# Fitting a minibinder to adenosylcobinamide kinase

How do you cover an oily patch of protein when charged side chains crowd its edges? That is the problem posed by this site on adenosylcobinamide kinase from Clostridia. A binder has to shield aromatic rings from water while leaving the polar groups around them with partners.

The target sequence, possibly a single domain: MGKSILITGGARSGKSRLAENFMKDLSGPVLYLATAKVCDDEMRLRVEKHRQSRPACWDTIEAYRGLGKIISEKGSDYKGILLDCITIMVTNLLFDFPEMQRDEFSSESVEKAEEAIMAEVKDLIDGIASSPATVIMVTNELGSGVVPEYPIARAFRDIAGRVNQYLASQVDEVYLTVCGLPLRLK

The starting binder, 64 residues in four helices: HFSERFQRILQEAKVYAEDGLDRAAFYILRYLVKTSDPAEKRVIKTVVEEVFGNPGAYELLLRN

Here is the predicted structure of the unmutated complex.
Amino acid sequence: MGKSILITGGARSGKSRLAENFMKDLSGPVLYLATAKVCDDEMRLRVEKHRQSRPACWDTIEAYRGLGKIISEKGSDYKGILLDCITIMVTNLLFDFPEMQRDEFSSESVEKAEEAIMAEVKDLIDGIASSPATVIMVTNELGSGVVPEYPIARAFRDIAGRVNQYLASQVDEVYLTVCGLPLRLK
Amino acid sequence: HFSERFQRILQEAKVYAEDGLDRAAFYILRYLVKTSDPAEKRVIKTVVEEVFGNPGAYELLLRN
Repeated sequence: MGKSILITGGARSGKSRLAENFMKDLSGPVLYLATAKVCDDEMRLRVEKHRQSRPACWDTIEAYRGLGKIISEKGSDYKGILLDCITIMVTNLLFDFPEMQRDEFSSESVEKAEEAIMAEVKDLIDGIASSPATVIMVTNELGSGVVPEYPIARAFRDIAGRVNQYLASQVDEVYLTVCGLPLRLK
Repeated sequence: HFSERFQRILQEAKVYAEDGLDRAAFYILRYLVKTSDPAEKRVIKTVVEEVFGNPGAYELLLRN
């Protein structure tokens, strides 16, 4: 079974560089899983998609659902798989729920959304466990600051935090990047 | 001069957008715009169009 690694940290903390360096050390083919939204709906805010920097020789799949299945099916073809990123995956899954797109939503709606998100995350872990590839997941460290006072931000932060805690409990290694420097947490 | 609450929520949305969390930023800004006066809405418009690089982004914010 391949190794699983979670890398967390703030914006511009060095997460992507650490992930890239780990993948280069594997000396083999790499699959990049981009979790950014890939639809043409009216919710598209940007005129042009931001392109994430990555080596041109890596294969890319854009998806934020069914990632466990992709990893289990593709894992034997690659030395490493880089998932970038968990936080964007959670954002896309959460806001695919119509109720989360409204001004007001019930705690029941938040619980239902979280249950579905956690099911995807558990399937992701199962796919990783059934794959020979080294899998690196990048995520954001959300909030060492004041707890959000408005419902949608609190719901997002709480769900993303619980997802990160679950992933950290399941993977082999966890790193925090700060100021471009890695700190191993697990 | 804008309230501390308005400035904080607006700044949080900008940080999320800078981190690539565009959908989270969108729904936070939609929440903010619905409780904003005309002067605040002009600020939101400027920020949204700048952050997303899309002169039409504010109109998307106003839909349903």

All structures and binding effects here come from computer modelling, not experiment. Each mutant is built on the baseline, the best design so far, and compared with it. Mutations always refer to the binder.

## Around the target's Tyr150

Problem: What does Glu12Tyr + Asp22Val + Ile28Phe do to the starting design?

Solution: Predicted affinity falls sharply, and the model finds no reliable pose. In the baseline, Glu12 hydrogen-bonds to the target's Tyr150, Ile28 rests against that ring, and Asp22 pairs with the target's Arg46. Valine cannot make that salt bridge, and the new rings may crowd Tyr150.

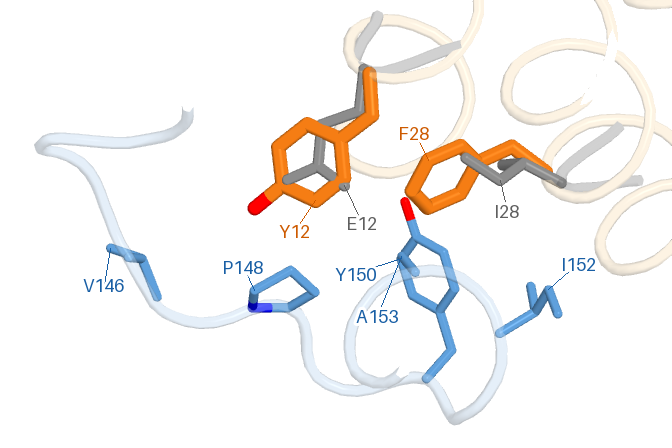
Glu12Tyr and Ile28Phe overlaid on the baseline pose near the target's Tyr150, with old side chains gray, new ones orange and target residues blue. Throughout, dashed lines are the polar contacts of just the one model drawn; the text goes by what most predictions agree on, which may be fewer bonds.

Problem: How does Ile28Phe + Arg30Tyr + Tyr31Val fare, all on helix 2?

Solution: It is a large predicted loss, with no dependable placement. The original Ile28 and Tyr31 both touch the target's Tyr150, while Arg30 hydrogen-bonds to its Gln101 backbone. Phe28 appears in both mutants so far, which makes it a suspect without proving anything.

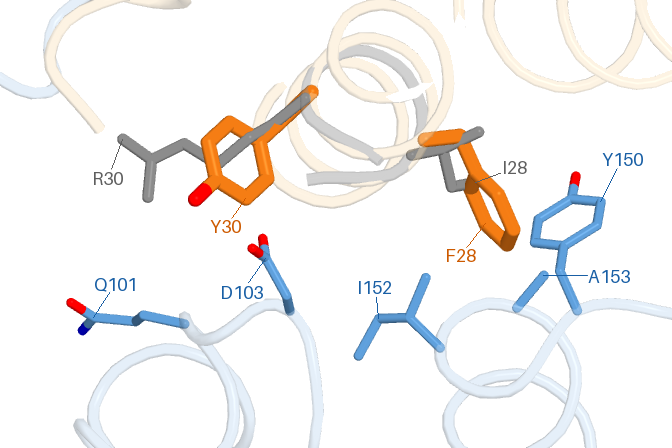
Arg30Tyr and Ile28Phe overlaid on the baseline pose beside the target's Gln101, Asp103 and Tyr150.

## The binder's loops and their neighbors

Problem: What happens with Leu21His + Phe52Val?

Solution: The mutant is less likely to bind, by the model, and its pose is uncertain. Leu21, in a loop, lies against the target's Thr87 and Ile88, and Phe52 on helix 3 covers its Leu45 and Arg46. A polar ring and a shorter side chain plausibly weaken those nonpolar contacts.

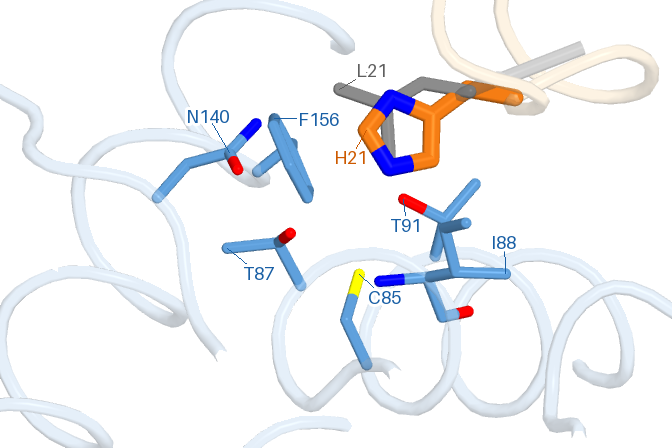
Leu21His near the target's Thr87, Ile88 and Thr91.

Problem: Does Lys34Leu + Asn54Arg change the picture?

Solution: Predicted affinity holds about level. Leu34 still touches the target's Asp103 but cannot form lysine's salt bridge. Arg54 stays against the target's Leu45, giving up a hydrogen bond to its backbone and contact with Val47. Neither polar bond seems essential here.

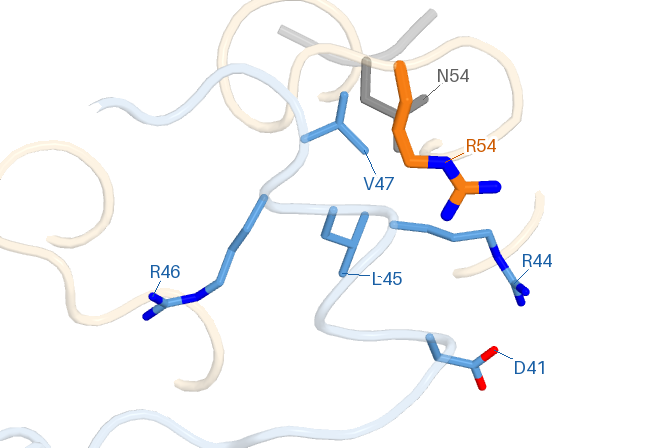
Asn54Arg beside the target's Arg44, Leu45 and Val47.

Problem: And Tyr31Ile + Phe52Gln?

Solution: Predicted affinity falls, and the model cannot settle on a pose. The mutations remove the binder rings that meet the target's Tyr150 and Leu45. Polar glutamine is probably poor cover for a leucine, though either change could be responsible.

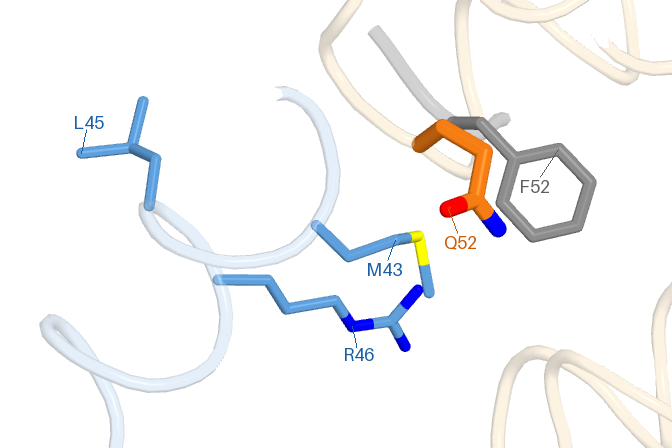
Phe52Gln next to the target's Met43, Leu45 and Arg46.

Problem: Where does Glu12Asn + Ala17Val + Lys34Arg land?

Solution: The prediction is essentially unchanged. The shorter Asn12 loses the hydrogen bond to the target's Tyr150 and only grazes Ala153. Val17 leans on the target's Arg46, replacing a backbone hydrogen bond, and Arg34 preserves the Asp103 salt bridge. The small trades may cancel out.

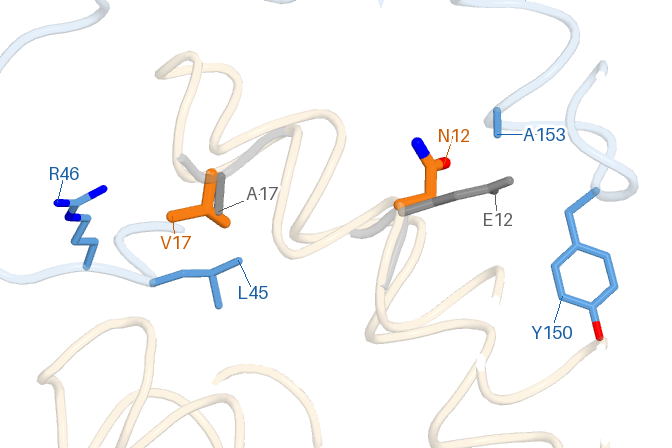
Glu12Asn and Ala17Val with the target's Arg46, Tyr150 and Ala153.

## The aromatic patch and its rim

Problem: What comes of Ile9Met + Arg23Gln + Phe52Tyr?

Solution: A steep predicted loss follows, with no trustworthy pose. The baseline's Arg23 sits near the target's like-charged Lys37, but it also lies on Phe95, bonds to the Asn92 and Phe95 backbones, and pairs with Asp96. Glutamine lacks that reach and charge. Ile9's contact with the target's Tyr150 and Phe52's with Leu45 may suffer too.

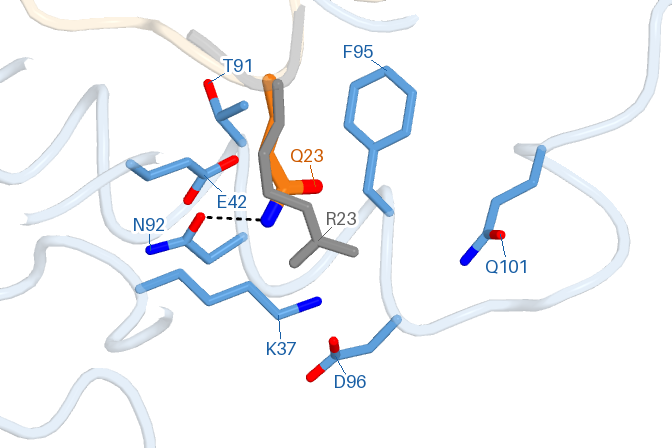
Arg23Gln among the target's Lys37, Asn92, Phe95 and Asp96.

Problem: How does the model treat Tyr16Phe + Ile28Leu + Leu60Lys?

Solution: It finds binding far less likely and offers no firm pose. The original side chains touch the target's Phe156, Tyr150 and Leu45, respectively. The first two swaps are chemically mild, but Lys60 brings a charge to a greasy contact, one possible cause.

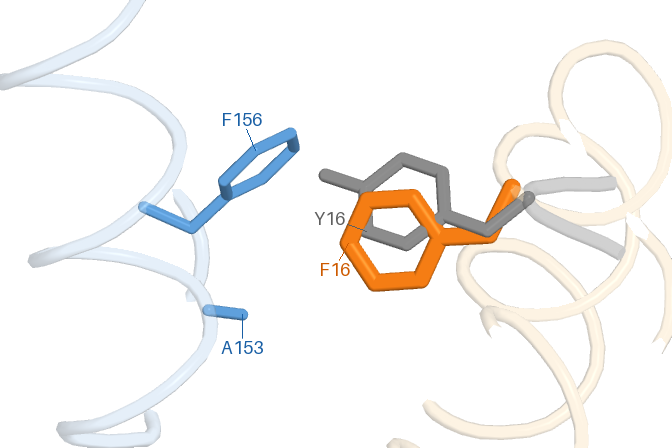
Tyr16Phe overlaid on the baseline pose by the target's Ala153 and Phe156.

Problem: What about Arg23Gln + Asn54Trp?

Solution: Predicted affinity drops steeply, leaving the placement unresolved. Two large losses now share Gln23, suggesting that arginine's network matters. Still, bulky Trp54 might also disturb the loop where asparagine bonds to the target's Leu45 backbone.

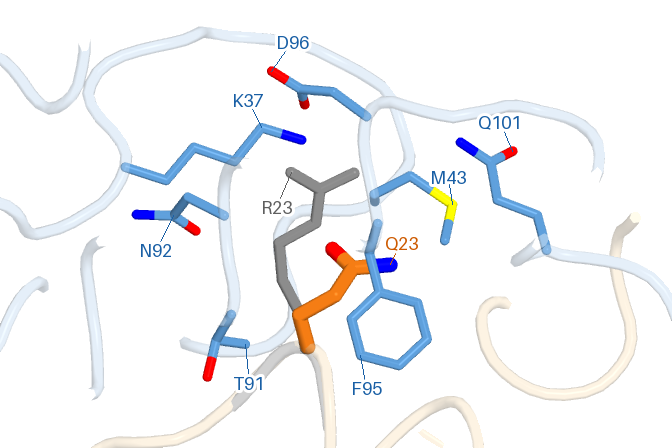
Arg23Gln overlaid on the baseline pose near the target's Asn92, Phe95 and Asp96.

Problem: What is the effect of Ala24Phe + Gly53Ala?

Solution: The result is a predicted loss. Ala24 touches the target's Phe156, and Phe24 adds Phe95, Ile152 and Ala153. Position 53 only brushes the target's Val47 either way. Elsewhere, the binder's Glu12, Tyr16 and Phe26 lose contacts, so the big ring may be displacing its neighbors.

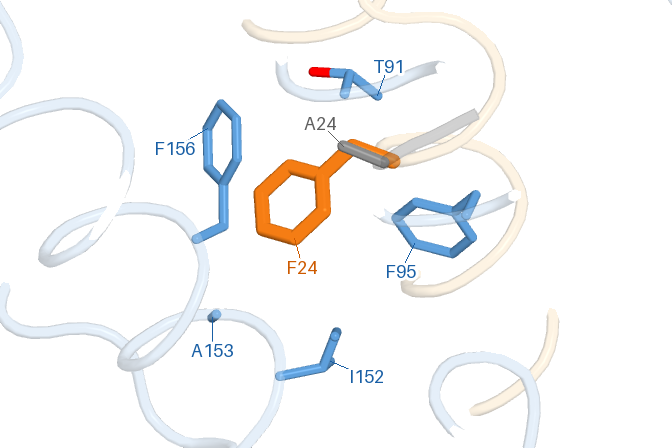
Ala24Phe among the target's Phe95, Ile152, Ala153 and Phe156.

Problem: Which way does Tyr31Met + Val48Ala go?

Solution: This mutant is much less likely to bind, by the model, and has no convincing pose. Met31 replaces a ring that meets the target's Tyr150. Val48 has no steady target contact, so trimming it might instead loosen the binder's own fold.

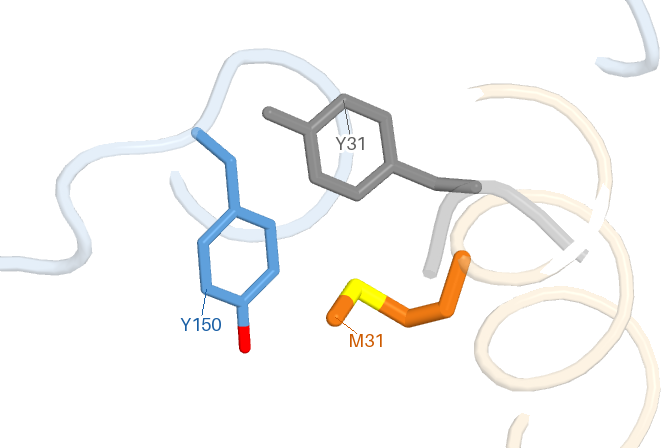
Tyr31Met overlaid on the baseline pose beside the target's Tyr150.

## The target's Thr91 and Leu45

Problem: What follows from Leu21Ser + Asn54Ile?

Solution: Predicted affinity falls a long way, and the pose is in doubt. Serine offers little surface to the target's Thr87 and Ile88. Isoleucine's side chain cannot hydrogen-bond to the target's Leu45 backbone, although Arg54 lost that bond at no evident cost.

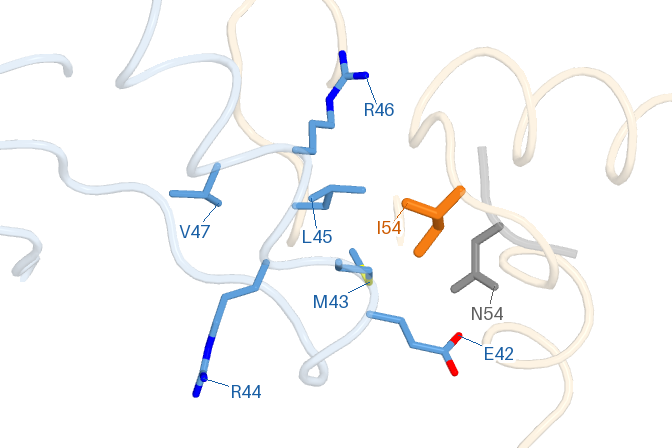
Asn54Ile by the target's Arg44, Leu45 and Val47.

Problem: How does Glu18Asp + Leu21Asn compare?

Solution: Predicted affinity rises, and this becomes the baseline. Glu18 has no steady partner, whereas Asp18 forms a salt bridge with the target's Arg12. Asn21 keeps contact with the target's Ile88 and hydrogen-bonds to Thr91, a bond its amide may be better placed to make than histidine or serine. The binder's Lys34 loses its salt bridge.

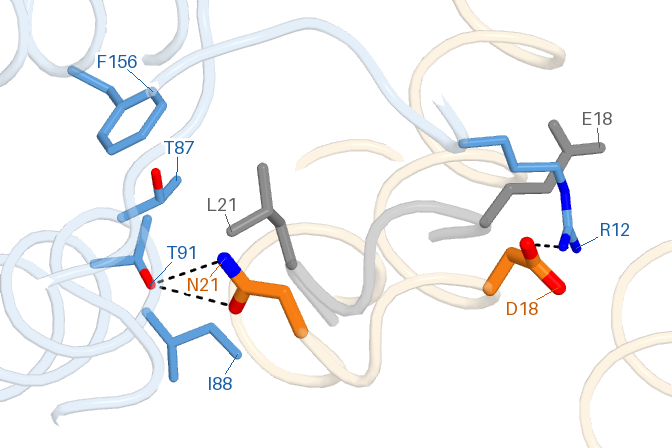
Leu21Asn and Glu18Asp with the target's Arg12, Ile88 and Thr91.

## The face of helix 2

Problem: What does Tyr27Leu + Arg63Lys do on this baseline?

Solution: It brings a predicted loss. Tyr27 spans the target's Phe95 and Gln101, but Leu27 reaches only Phe95. Lys63 drops a faint contact with the target's Glu42. Although Lys34 regains its salt bridge, position 27 may need a longer, polar-tipped side chain.

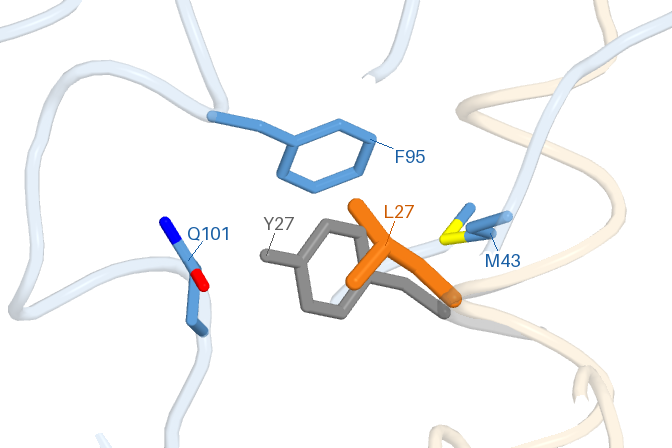
Tyr27Leu near the target's Phe95 and Gln101.

Problem: Where does Ala24Leu + Leu29Phe leave things?

Solution: This is a predicted gain, and both mutations carry forward. Ala24, by now against the target's Thr91, gives way to a leucine touching Phe95 and Phe156. Leucine plausibly fills the space with less crowding than phenylalanine. Position 29 has no steady target contact before or after, while Arg30 and Lys34 gain salt bridges to the target's Asp103.

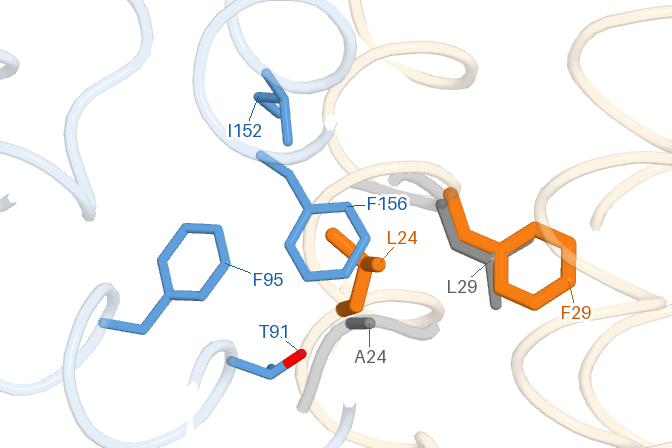
Ala24Leu and Leu29Phe, with the target's Thr91, Phe95 and Phe156.

Problem: What is the verdict on Tyr27Arg + Tyr31Gln + Leu61Ile?

Solution: The mutant is more likely to bind, by the model, and takes over as baseline. Arg27 retains contact with the target's Phe95, adds Ile152, and hydrogen-bonds to the Met100 and Arg102 backbones, so both its carbon chain and its tip find partners. Gln31 touches the target's Asp103 as well as Tyr150, perhaps suiting this polar edge better than the valine, isoleucine or methionine tried earlier. Position 61 stays off the interface.

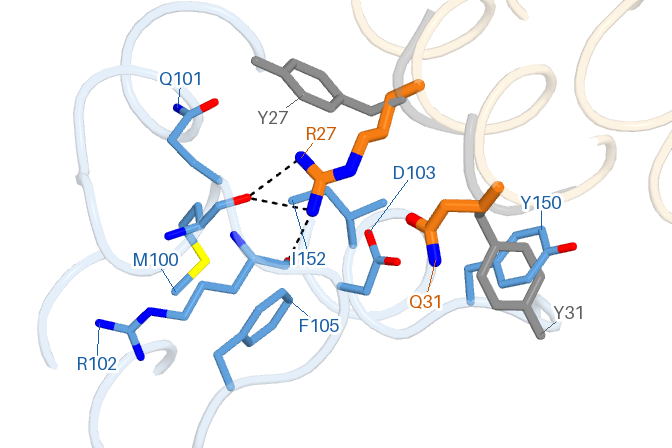
Tyr27Arg and Tyr31Gln by the target's Met100, Arg102, Asp103 and Tyr150.

Problem: What happens with Asp19Gln + Ile28Val?

Solution: Predicted affinity rises, so the baseline adopts both. Asp19 rests on the target's Asn140, while Gln19 only skims it and Ala11. Val28 keeps the Tyr150 contact, and Glu12 gains a hydrogen bond to the target's Glu149 backbone. The contacts do not clearly explain the gain, but a smaller residue at 28 may let the helices settle.

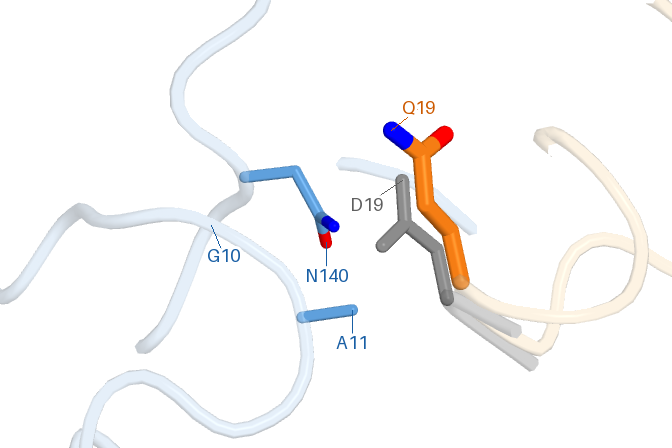
Asp19Gln near the target's Ala11 and Asn140.

Problem: How does Ala17Met + Asp22Ala + Leu24Phe turn out?

Solution: The model predicts a large loss. Ala22 gives up the salt bridge with the target's Arg46, and Met17 loses a slight contact with the same residue. Phe24 adds the target's Thr91 and Ile152 to leucine's contacts, yet the binder's Tyr16, Val51 and Asn54 each lose one. Both the missing charge and crowding could contribute.

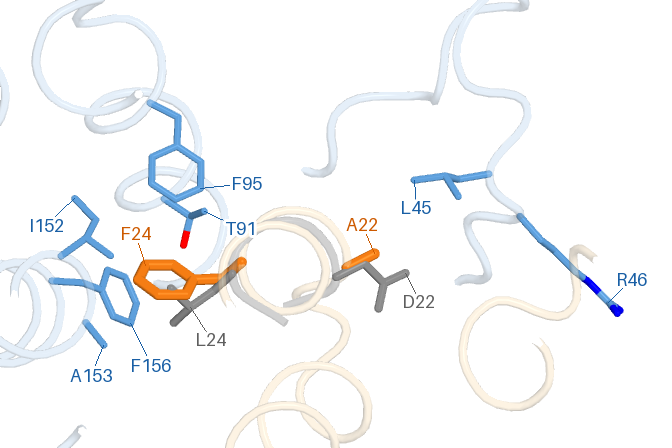
Leu24Phe and Asp22Ala with the target's Arg46, Phe95 and Phe156.

## What this target wants

The best design is the baseline that adopts Asp19Gln + Ile28Val. Its modelled interface is confident, and its predicted affinity is far above the starting design's.

Its sequence: HFSERFQRILQEAKVYADQGNDRLAFRVFRQLVKTSDPAEKRVIKTVVEEVFGNPGAYELILRN

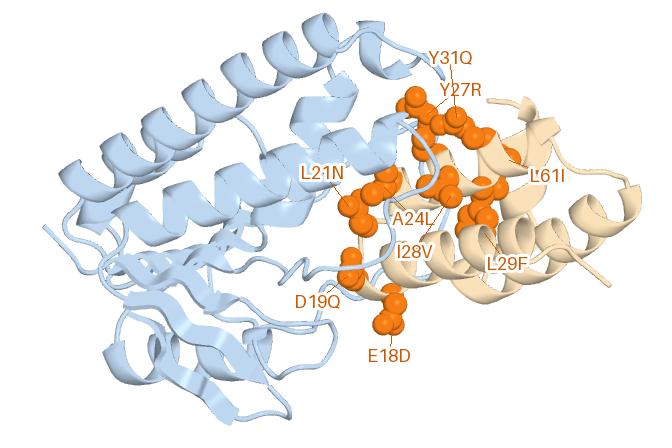
The final complex, with the target pale blue, the binder pale orange and side chains that differ from the start as orange spheres.

Every mutant combines mutations, so single-position preferences are inferences. At the center, the predictions favor moderately sized nonpolar side chains: Leu24 against the target's Phe95 and Phe156, and Val28 against Tyr150. To one side, the binder's Phe26, Phe52 and Leu60 cover the target's Leu45.

Around that center, they favor polar groups with nearby partners. Arg23 and Arg27 lie along the target's Phe95 and make hydrogen bonds, Asn21 bonds to Thr91, and Gln31 fits between Tyr150 and Asp103. Asp18 and Asp22 pair with the target's Arg12 and Arg46, while the binder's Arg5 and Arg8 meet Glu149. Position 34 appears more forgiving.

The predictions argue against phenylalanine at 24 or 28, shortening Arg23, removing Asp22's charge or replacing Phe52. They favor side chains that match the available space and chemistry over those that merely touch more of the target.